# Shaping an antibody Fv against molybdopterin converting factor

A surface that mixes exposed hydrophobic side chains with glutamates and bare backbone poses a chemical problem: a binder must cover the greasy parts while compensating any polar group that it strips of water. The site here, on molybdopterin converting factor from Cytophagales, is such a surface.

Target: MLKVKAFGKIAEILQQEEFLMERVESTEAMKAYLGTHYPGLKNMKYQIALDKKIMSGDASLTGITEVALLPPFSGG

Starting Fv: VH: QVQLVESGGGLVKPGGSLRLSCAASGFTFSNSHMSWVRQAPGKGLEWVGRIVTKANGGTTDYAAPVKGRFTFSRDDSKNTLYLQMSSLKTEDTALYYCTTQTLLTGVNEPRDQYWGQGTLVTVSS VL: DIQMTQSPSSLSASVGDRVTITCRASQSIGGFLNWYQQKPGKAPKFLIYAASSLAGGVPSRFRGSGSGTDFTLTISSLQPEDFATYYCQQDYGLPLTFGQGTKVEIK

Predicted structure:
């Protein structure tokens, strides 16, 4: 099981701020699963942080213990 | 304690319509995706479809055999899930269960999923 | 659609026996596999989730294992109350799909 923290609008859509999820191989696979089962996330460009490090692009979840789902930023 | 109680089943002729209800208590209904699962007499379990929370747009997904004939809805103010069936066929004969769709687990708690007792729909001429 | 195939369709065993039921997915589903127990005339009971995690109140003699396509449910010491039909179910993709069931009969 993978520990996940969700923030802002993401936590509202998931109805949870902190939870366990079955492991998937990558961040792209994680987004696909969440978008399928939580359609409110389907078109949202939220960011994923792996063990507190924000990732760009698809990244492996091998060895990762914690994931954070962060709301999109307005420009940086 | 969580309770799901289905009602509205009965005997109906092919081509007919029927509306099932599922009354929920003991949990935050508005935070839960809900599913219908059916079981034909002496057969296995078959997922019928689901309705997501209003936070997720309240959208529905249906199994192919029922798509276009069955419509799910929910009334969060009444803690009630509905299944409107139309153009019923003999192969729709089954015990219909409502269930919670529990996909995520709270930290340090086991995941739970709740089922009603079912309501029987018989489609026969 | 992801097809789930259980084996065997039925089995008979004695109290105290070790029972193993298998479930195979037609494609990889990671660890997104649940098990249910259904006694005659009753609703299914949520038994195992995430392939190996016990649902609340489930006795420790029940164990789940596997990932990807091949999964097992093991009852380490069969009890009289374990007479039931067992179903696997994937919740990786839509539509959600169940195995055909395995009926466990106690001699």
């Amino acid at each position: 099981m993978l520990k996940v923290k969700a923030f802002g609008k993401i936590a509202e859509i998931l109805q949870q701020e902190e939870f366990l999820m079955e492991r998937v191989e990558s961040t792209e696979a994680m987004k696909a699963y969440l978008g399928t089962h939580y359609p409110g996330l389907k078109n949202m460009k939220y960011q994923i942080a792996l063990d507190k490090k924000i990732m760009s692009g698809d990244a492996s979840l091998t060895g990762i213990t914690e994931v954070a789902l962060l709301p999109p930023f307005s420009g940086g | 304690q969580v309770q799901l109680v289905e009602s509205g089943g009965g005997l109906v002729k092919p081509g007919g319509s029927l509306r099932l209800s599922c009354a929920a208590s003991g949990f935050t209904f508005s935070n839960s995706h809900m599913s219908w699962v059916r079981q034909a007499p002496g057969k296995g379990l078959e997922w019928v479809g689901r309705i997501v929370t209003k936070a997720n747009g309240g959208t529905t997904d249906y199994a192919a055999p029922v798509k276009g004939r069955f419509t799910f809805s929910r009334d969060d103010s009444k803690n009630t899930l509905y299944l409107q069936m139309s153009s019923l066929k003999t192969e729709d004969t089954a015990l219909y269960y409502c269930t919670t769709q529990t996909l995520l687990t709270g930290v340090n708690e086991p995941r739970d999923q709740y089922w009603g007792q079912g309501t029987l729909v018989t489609v026969s001429s | 659609d992801i097809q789930m195939t259980q084996s065997p369709s039925s089995l008979s065993a004695s109290v105290g026996d070790r029972v193993t039921i298998t479930c195979r997915a037609s494609q990889s589903i990671g660890g997104f596999l649940n098990w249910y127990q259904q006694k005659p005339g009753k609703a299914p009971k949520f038994l195992i989730y995430a392939a190996s995690s016990l649902a609340g109140g489930v006795p420790s003699r029940f164990r789940g294992s596997g990932s990807g396509t091949d999964f097992t449910l093991t009852i380490s010491s069969l009890q009289p109350e374990d007479f039931a039909t067992y179903y696997c179910q994937q919740d990786y993709g839509l539509p959600l799909t169940f195995g055909q069931g395995t009926k466990v009969e106690i001699k």

Every structure and every effect on binding below is computed rather than measured. Numbering is sequential along each chain, not by an antibody scheme. Binder residues are marked heavy or light, and all others belong to the target. Each design is made from the current lead, initially the starting Fv, and compared with it.

## Light Gly93→Lys and light Leu96→His

Both original CDR-L3 residues only graze the target's His37. With lysine and histidine there, the design ranks far worse. The model finds no reliable binding geometry, and such faint original contacts do not explain why.

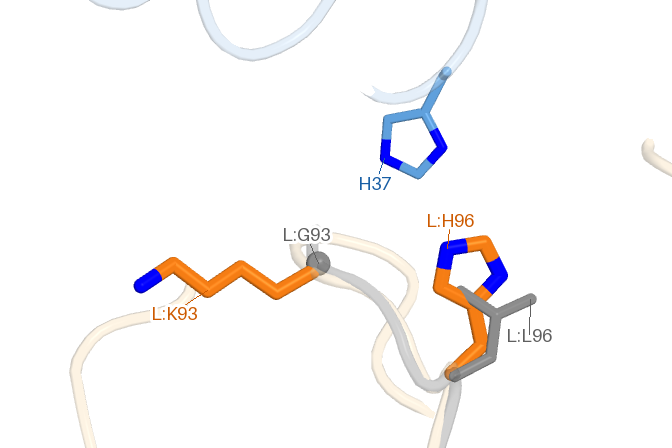
Light Gly93→Lys and Leu96→His near His37, with old side chains gray, new ones orange and target residues blue. These views use one predicted model apiece and draw its polar contacts as dashes; the text counts only contacts that most of the models share.

## Light Gly31→Ser and light Tyr92→Phe

Light Gly31 brushes Glu22, while light Tyr92 hydrogen-bonds through its backbone to His37. The pair is predicted to be beneficial and becomes the current lead. Serine still only brushes Glu22, and phenylalanine keeps the backbone bond, which needs no hydroxyl. Elsewhere, heavy Asn31 gains a hydrogen bond to Gln15 and light Leu94 settles against His37, so the benefit may be indirect.

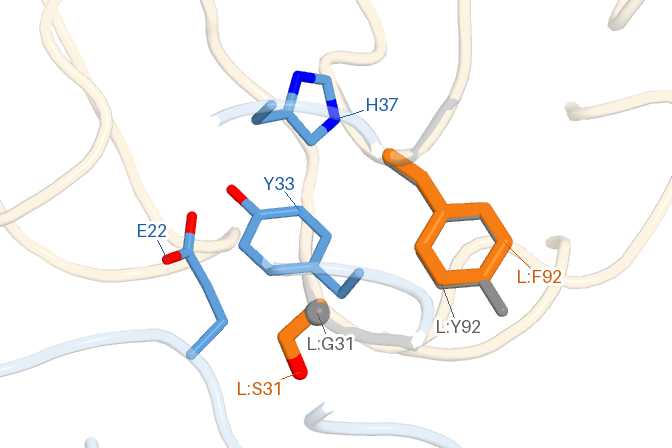
Light Tyr92→Phe and Gly31→Ser with Glu22, Tyr33 and His37.

## Heavy Asn56→Leu and heavy Leu103→Phe

Heavy Asn56, in CDR-H2, hydrogen-bonds to the backbone of Ile13 and Gly40 and rests on Tyr38 and Pro39. Heavy Leu103, in CDR-H3, lies against His37 and Tyr38. Predicted affinity falls sharply, and no convincing complex emerges. Leucine cannot make asparagine's side-chain bonds, and phenylalanine may be too bulky; either could be responsible.

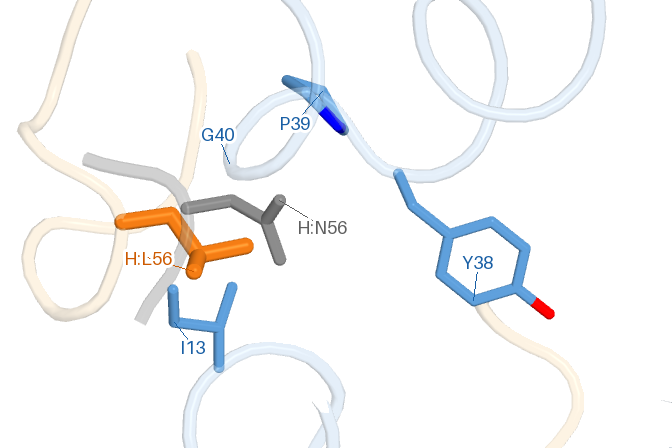
Heavy Asn56→Leu with Ile13, Tyr38, Pro39 and Gly40.

## Heavy Thr105→Gly and light Phe92→Thr

Heavy Thr105 leans on the strand residue Leu20 and pairs with it backbone to backbone; light Phe92 bonds to His37. The calculation strongly disfavors these edits and cannot place the Fv reliably. Glycine might loosen CDR-H3, or branched threonine might distort CDR-L3.

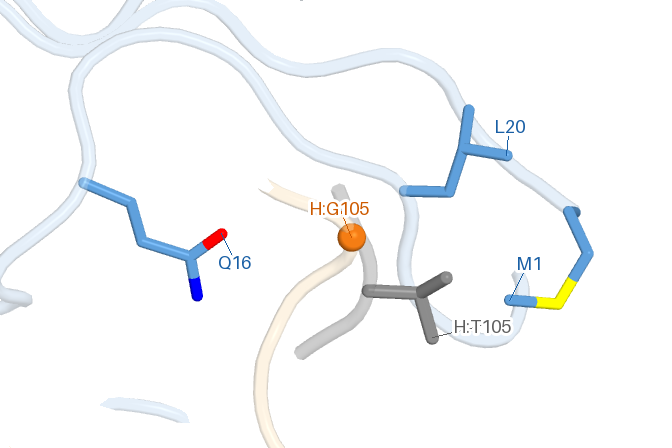
Heavy Thr105→Gly with Met1, Gln16 and Leu20.

## Heavy Val107→His and light Phe32→Lys

Heavy Val107 touches Glu18 and Phe19, and light Phe32, in CDR-L1, covers Glu22, Val24 and Tyr33. By the model, this design is much less likely to bind. Its orientation is uncertain, but losing the aromatic cover over Val24 and Tyr33 is a plausible cost.

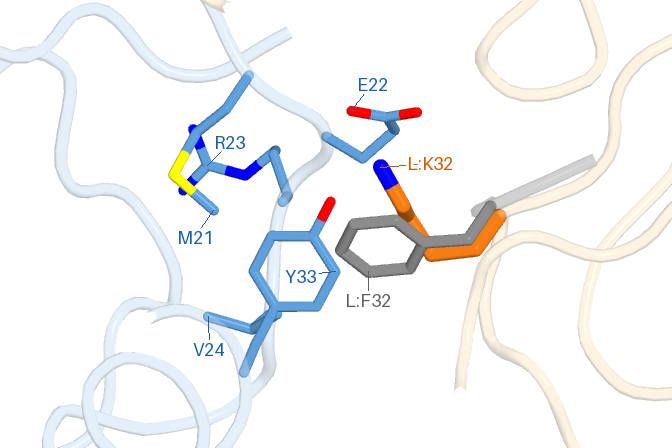
Light Phe32→Lys with Glu22, Val24 and Tyr33.

## Heavy Asn56→Ile and light Ala50→Asn

Heavy Asn56 bridges the Ile13 and Gly40 backbones, and light Ala50, in CDR-L2, sits against Met1 and Glu22. The edits are predicted to be strongly deleterious, leaving no dependable pose. Again a hydrophobic residue replaces a backbone partner, although the larger light-chain residue could also contribute.

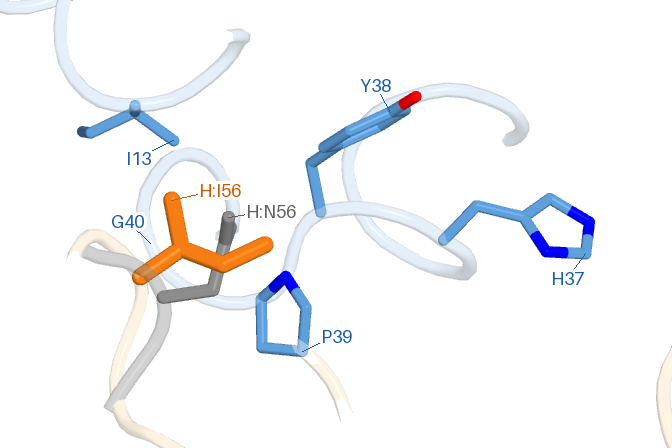
Heavy Asn56→Ile with Ile13, Tyr38, Pro39 and Gly40.

## Light Ser31→Met and light Leu94→Val

Light Ser31 skims Glu22, and light Leu94 rests on the helix at Thr36 and His37. The outcome is predicted to be neutral, so the current lead stays. Methionine lies against Glu22, valine draws back from the helix, and heavy Arg50 gains a hydrogen bond to His37. Small gains and losses may cancel.

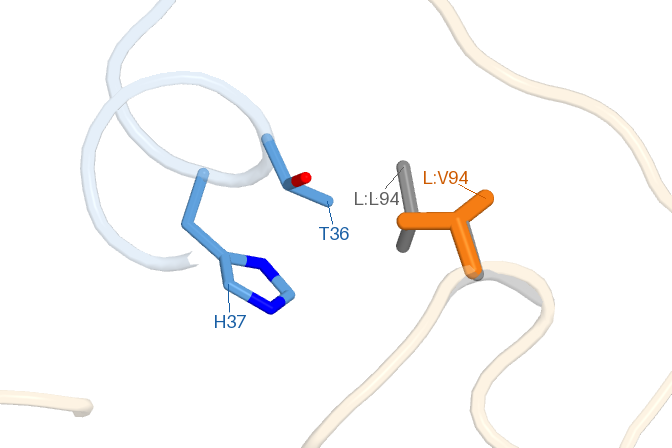
Light Leu94→Val with Thr36 and His37.

## Heavy His33→Val and heavy Arg111→Ile

Heavy His33, in CDR-H1, hydrogen-bonds to the His37 backbone and touches Tyr38; heavy Arg111 forms a salt bridge with Glu22. Making both hydrophobic ranks far worse, with no trustworthy pose. Neither new side chain can supply the lost polar interaction, which probably matters.

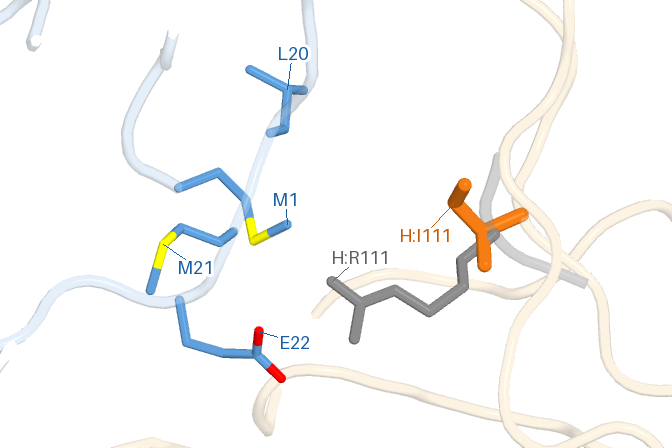
Heavy Arg111→Ile with Met1, Leu20, Met21 and Glu22.

## Heavy Gly106→Tyr and light Gly30→Tyr

Heavy Gly106 grazes Gln16, Glu18 and Leu20, while light Gly30 has no lasting target contact. Predicted affinity rises, and both tyrosines enter the current lead. Heavy Tyr106 rests on Gln16. Light Tyr30 lies over Val24 and Glu25 and hydrogen-bonds to Glu25, and light Phe92 now reaches Tyr33. Tyrosine plausibly suits this mixed patch, offering a ring to the valine and a hydroxyl to the glutamate, though neither edit is tested alone.

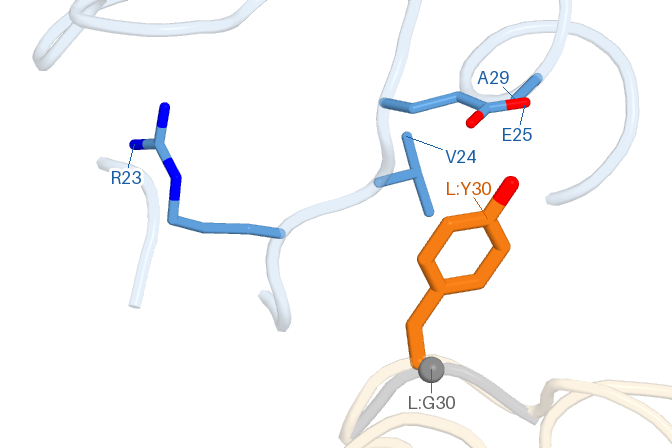
Light Gly30→Tyr with Arg23, Val24, Glu25 and Ala29.

## Heavy Arg111→Ile and light Tyr30→Asn

Heavy Arg111 pairs with Glu22, and light Tyr30 covers Val24 and Glu25. This design is heavily disfavored by the calculation. Isoleucine makes no stable contact, while asparagine bonds to Glu25 and the Arg23 backbone but gives up the ring's packing. The extra hydrogen bond apparently cannot repay the combined losses.

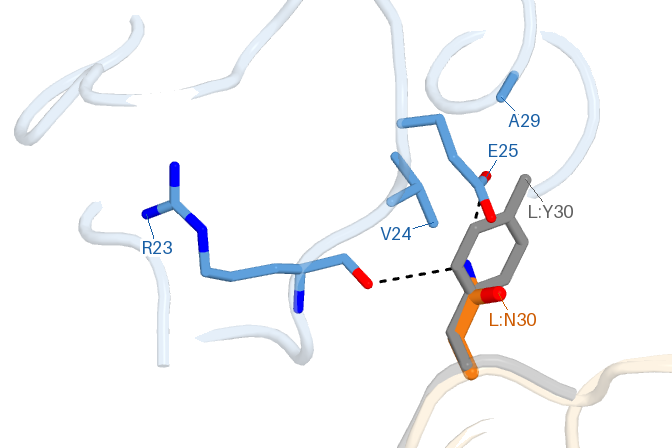
Light Tyr30→Asn with Arg23, Val24, Glu25 and Ala29.

## Heavy Leu104→Gln and heavy Val107→Phe

In CDR-H3, heavy Leu104 nestles against Leu14, Phe19 and Tyr38, and heavy Val107 against Glu18 and Phe19. The design ranks about level and is not kept. Glutamine makes only glancing contacts, phenylalanine moves onto Leu20, and heavy Tyr106 leaves Gln16. The new ring may offset the lost packing, or this patch may simply be forgiving.

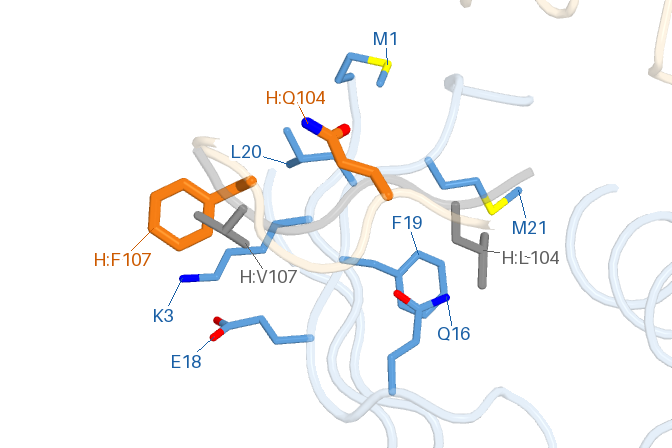
Heavy Leu104→Gln and Val107→Phe with Gln16, Glu18, Phe19 and Leu20.

## Light Phe32→Tyr and light Ala50→Tyr

Both original residues touch Glu22, with the phenylalanine also on Val24 and Tyr33 and the alanine on Met1. Predicted affinity falls steeply. Light Tyr32 bonds to the Glu22 backbone but leaves Val24, and light Tyr50 adds Met21. Glu22 loses its salt bridge to heavy Arg111, though it also escapes the like charge of light Asp91. The added bulk probably disrupts the arrangement around this glutamate.

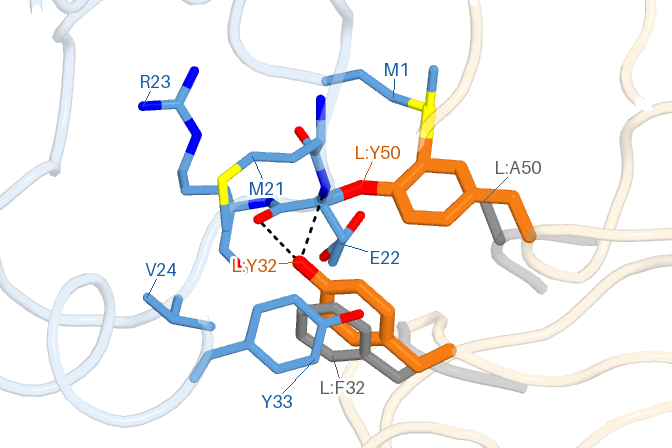
Light Phe32→Tyr and Ala50→Tyr with Met1, Met21, Glu22, Val24 and Tyr33.

## Heavy Thr59→Ile and light Ala50→Arg

Heavy Thr59 just reaches Pro39, and light Ala50 adjoins Met1 and Glu22. The model finds this design far less likely to bind. Yet isoleucine now rests on Pro39, arginine adds Leu20, and CDR-H3 gains contacts with Gln16 and Leu20. These contacts do not explain the loss, though arginine may be too large here.

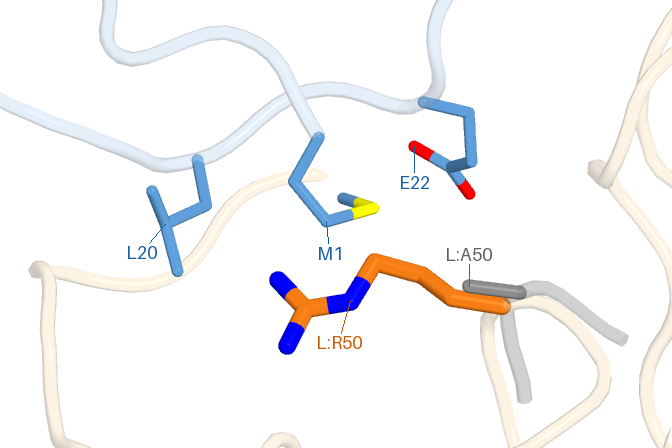
Light Ala50→Arg with Met1, Leu20 and Glu22.

## Heavy Tyr106→Asp and light Leu94→Ala

Heavy Tyr106 touches Gln16, and light Leu94 touches Thr36 and His37. Shrinking both is predicted to be neutral, and the current lead stands. Aspartate only skims Gln16 and Leu20, and alanine loses the helix. Heavy Arg50 gains a bond to His37 and heavy Val107 reaches Leu20, so both original side chains seem replaceable.

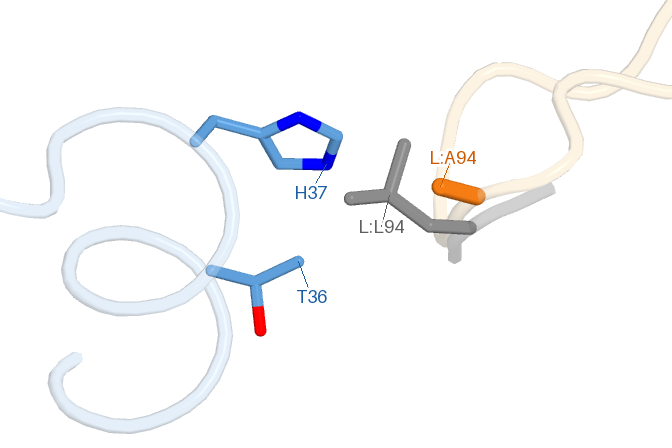
Light Leu94→Ala with Thr36 and His37.

## Heavy Ser32→Leu and light Ala50→Lys

Heavy Ser32 has no persistent target contact, whereas light Ala50 meets Met1 and Glu22. The pair ranks much worse. Leucine stays off the target, lysine touches the same residues as alanine without forming a salt bridge, and light Tyr30 loses its bond to Glu25. Crowding at light position 50 would fit every replacement tried there, although each came with another edit.

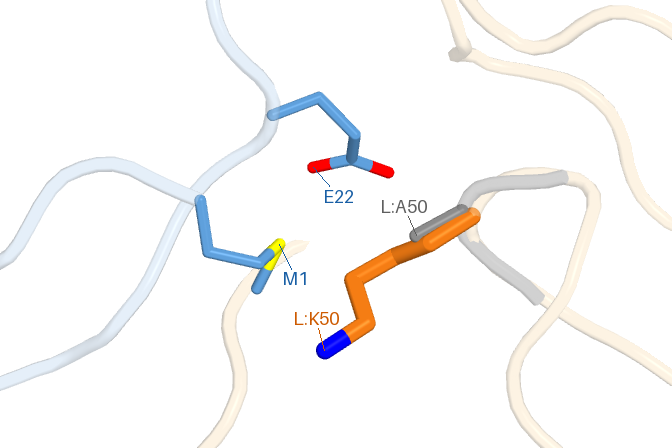
Light Ala50→Lys with Met1 and Glu22.

## Light Tyr30→Ser and light Phe92→Lys

Light Tyr30 holds Val24 and Glu25, while light Phe92 touches Tyr33 and bonds to His37. Removing both rings is predicted to be highly deleterious. Serine scarcely reaches its patch, lysine keeps only the backbone bond, and light Leu94 slips off His37. Lost packing or the added charge could account for this.

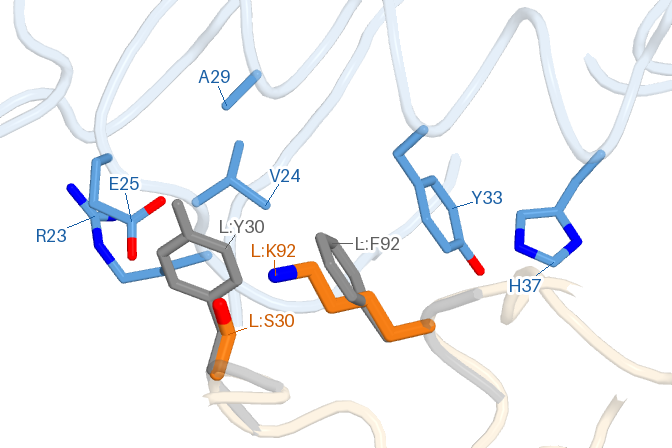
Light Tyr30→Ser and Phe92→Lys with Val24, Glu25, Tyr33 and His37.

## Light Phe92→Met and light Gly93→Asn

Light Phe92 contacts Tyr33 and His37, and light Gly93 brushes His37. Predicted affinity holds about steady, and the edits are not kept. Methionine retains the backbone bond without the Tyr33 contact, and asparagine stays marginal. A ring therefore seems optional at light position 92.

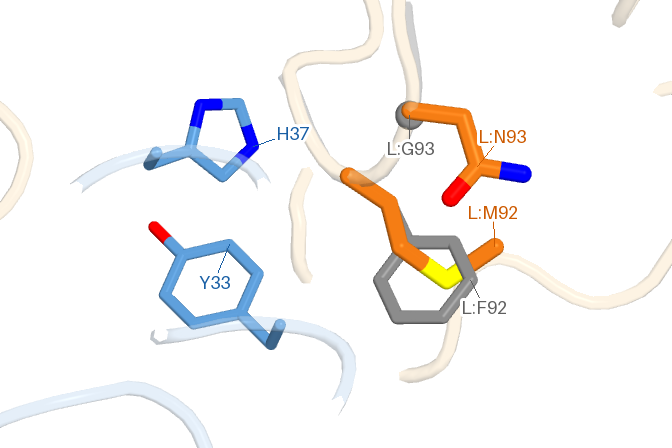
Light Phe92→Met and Gly93→Asn with Tyr33 and His37.

## Heavy Tyr106→Ser and light Ser31→Gly

In the current lead, heavy Tyr106 rests on Gln16 and light Ser31 on Glu22. The calculation shows no clear preference, so nothing is carried forward. Both contacts fade, while heavy Thr105 and heavy Val107 close onto Leu20. This tolerance hints that light Tyr30 is the more useful of the two added tyrosines.

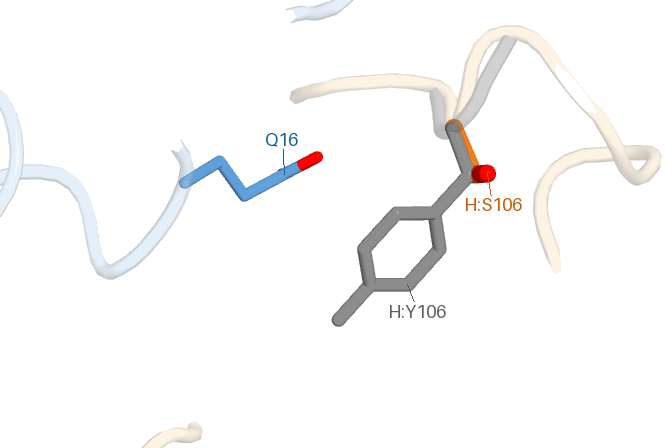
Heavy Tyr106→Ser with Gln16.

## What this target wants from a binder

The best design carries light Gly30→Tyr, light Gly31→Ser, light Tyr92→Phe and heavy Gly106→Tyr. It ranks far better than the starting Fv, and its interface is predicted with confidence.

Final Fv: VH: QVQLVESGGGLVKPGGSLRLSCAASGFTFSNSHMSWVRQAPGKGLEWVGRIVTKANGGTTDYAAPVKGRFTFSRDDSKNTLYLQMSSLKTEDTALYYCTTQTLLTYVNEPRDQYWGQGTLVTVSS VL: DIQMTQSPSSLSASVGDRVTITCRASQSIYSFLNWYQQKPGKAPKFLIYAASSLAGGVPSRFRGSGSGTDFTLTISSLQPEDFATYYCQQDFGLPLTFGQGTKVEIK

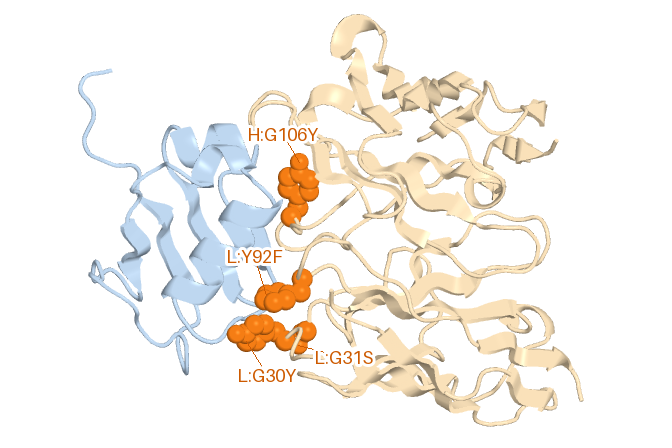
The final complex, with the target pale blue, the binder pale orange and side chains that differ from the start as orange spheres.

Because the edits came in pairs, preferences at single positions are inferences. The predictions favor polar partners for the target's backbone, with asparagine at heavy 56 and histidine at heavy 33. They also favor keeping heavy Leu103 against the helix and heavy Thr105 paired with Leu20. Around Glu22 they favor arginine at heavy 111, phenylalanine at light 32 and a small residue at light 50, with tyrosine at light 30 covering Val24 and Glu25.

Light 92 appears to suit a sizeable nonpolar side chain, while heavy 104, 106 and 107 and light 31 and 94 show room for variation. The calculation disfavors designs that make the polar anchors hydrophobic, enlarge light Ala50, or trade the light chain's contacting rings for lysine or small polar residues, even when new contacts appear.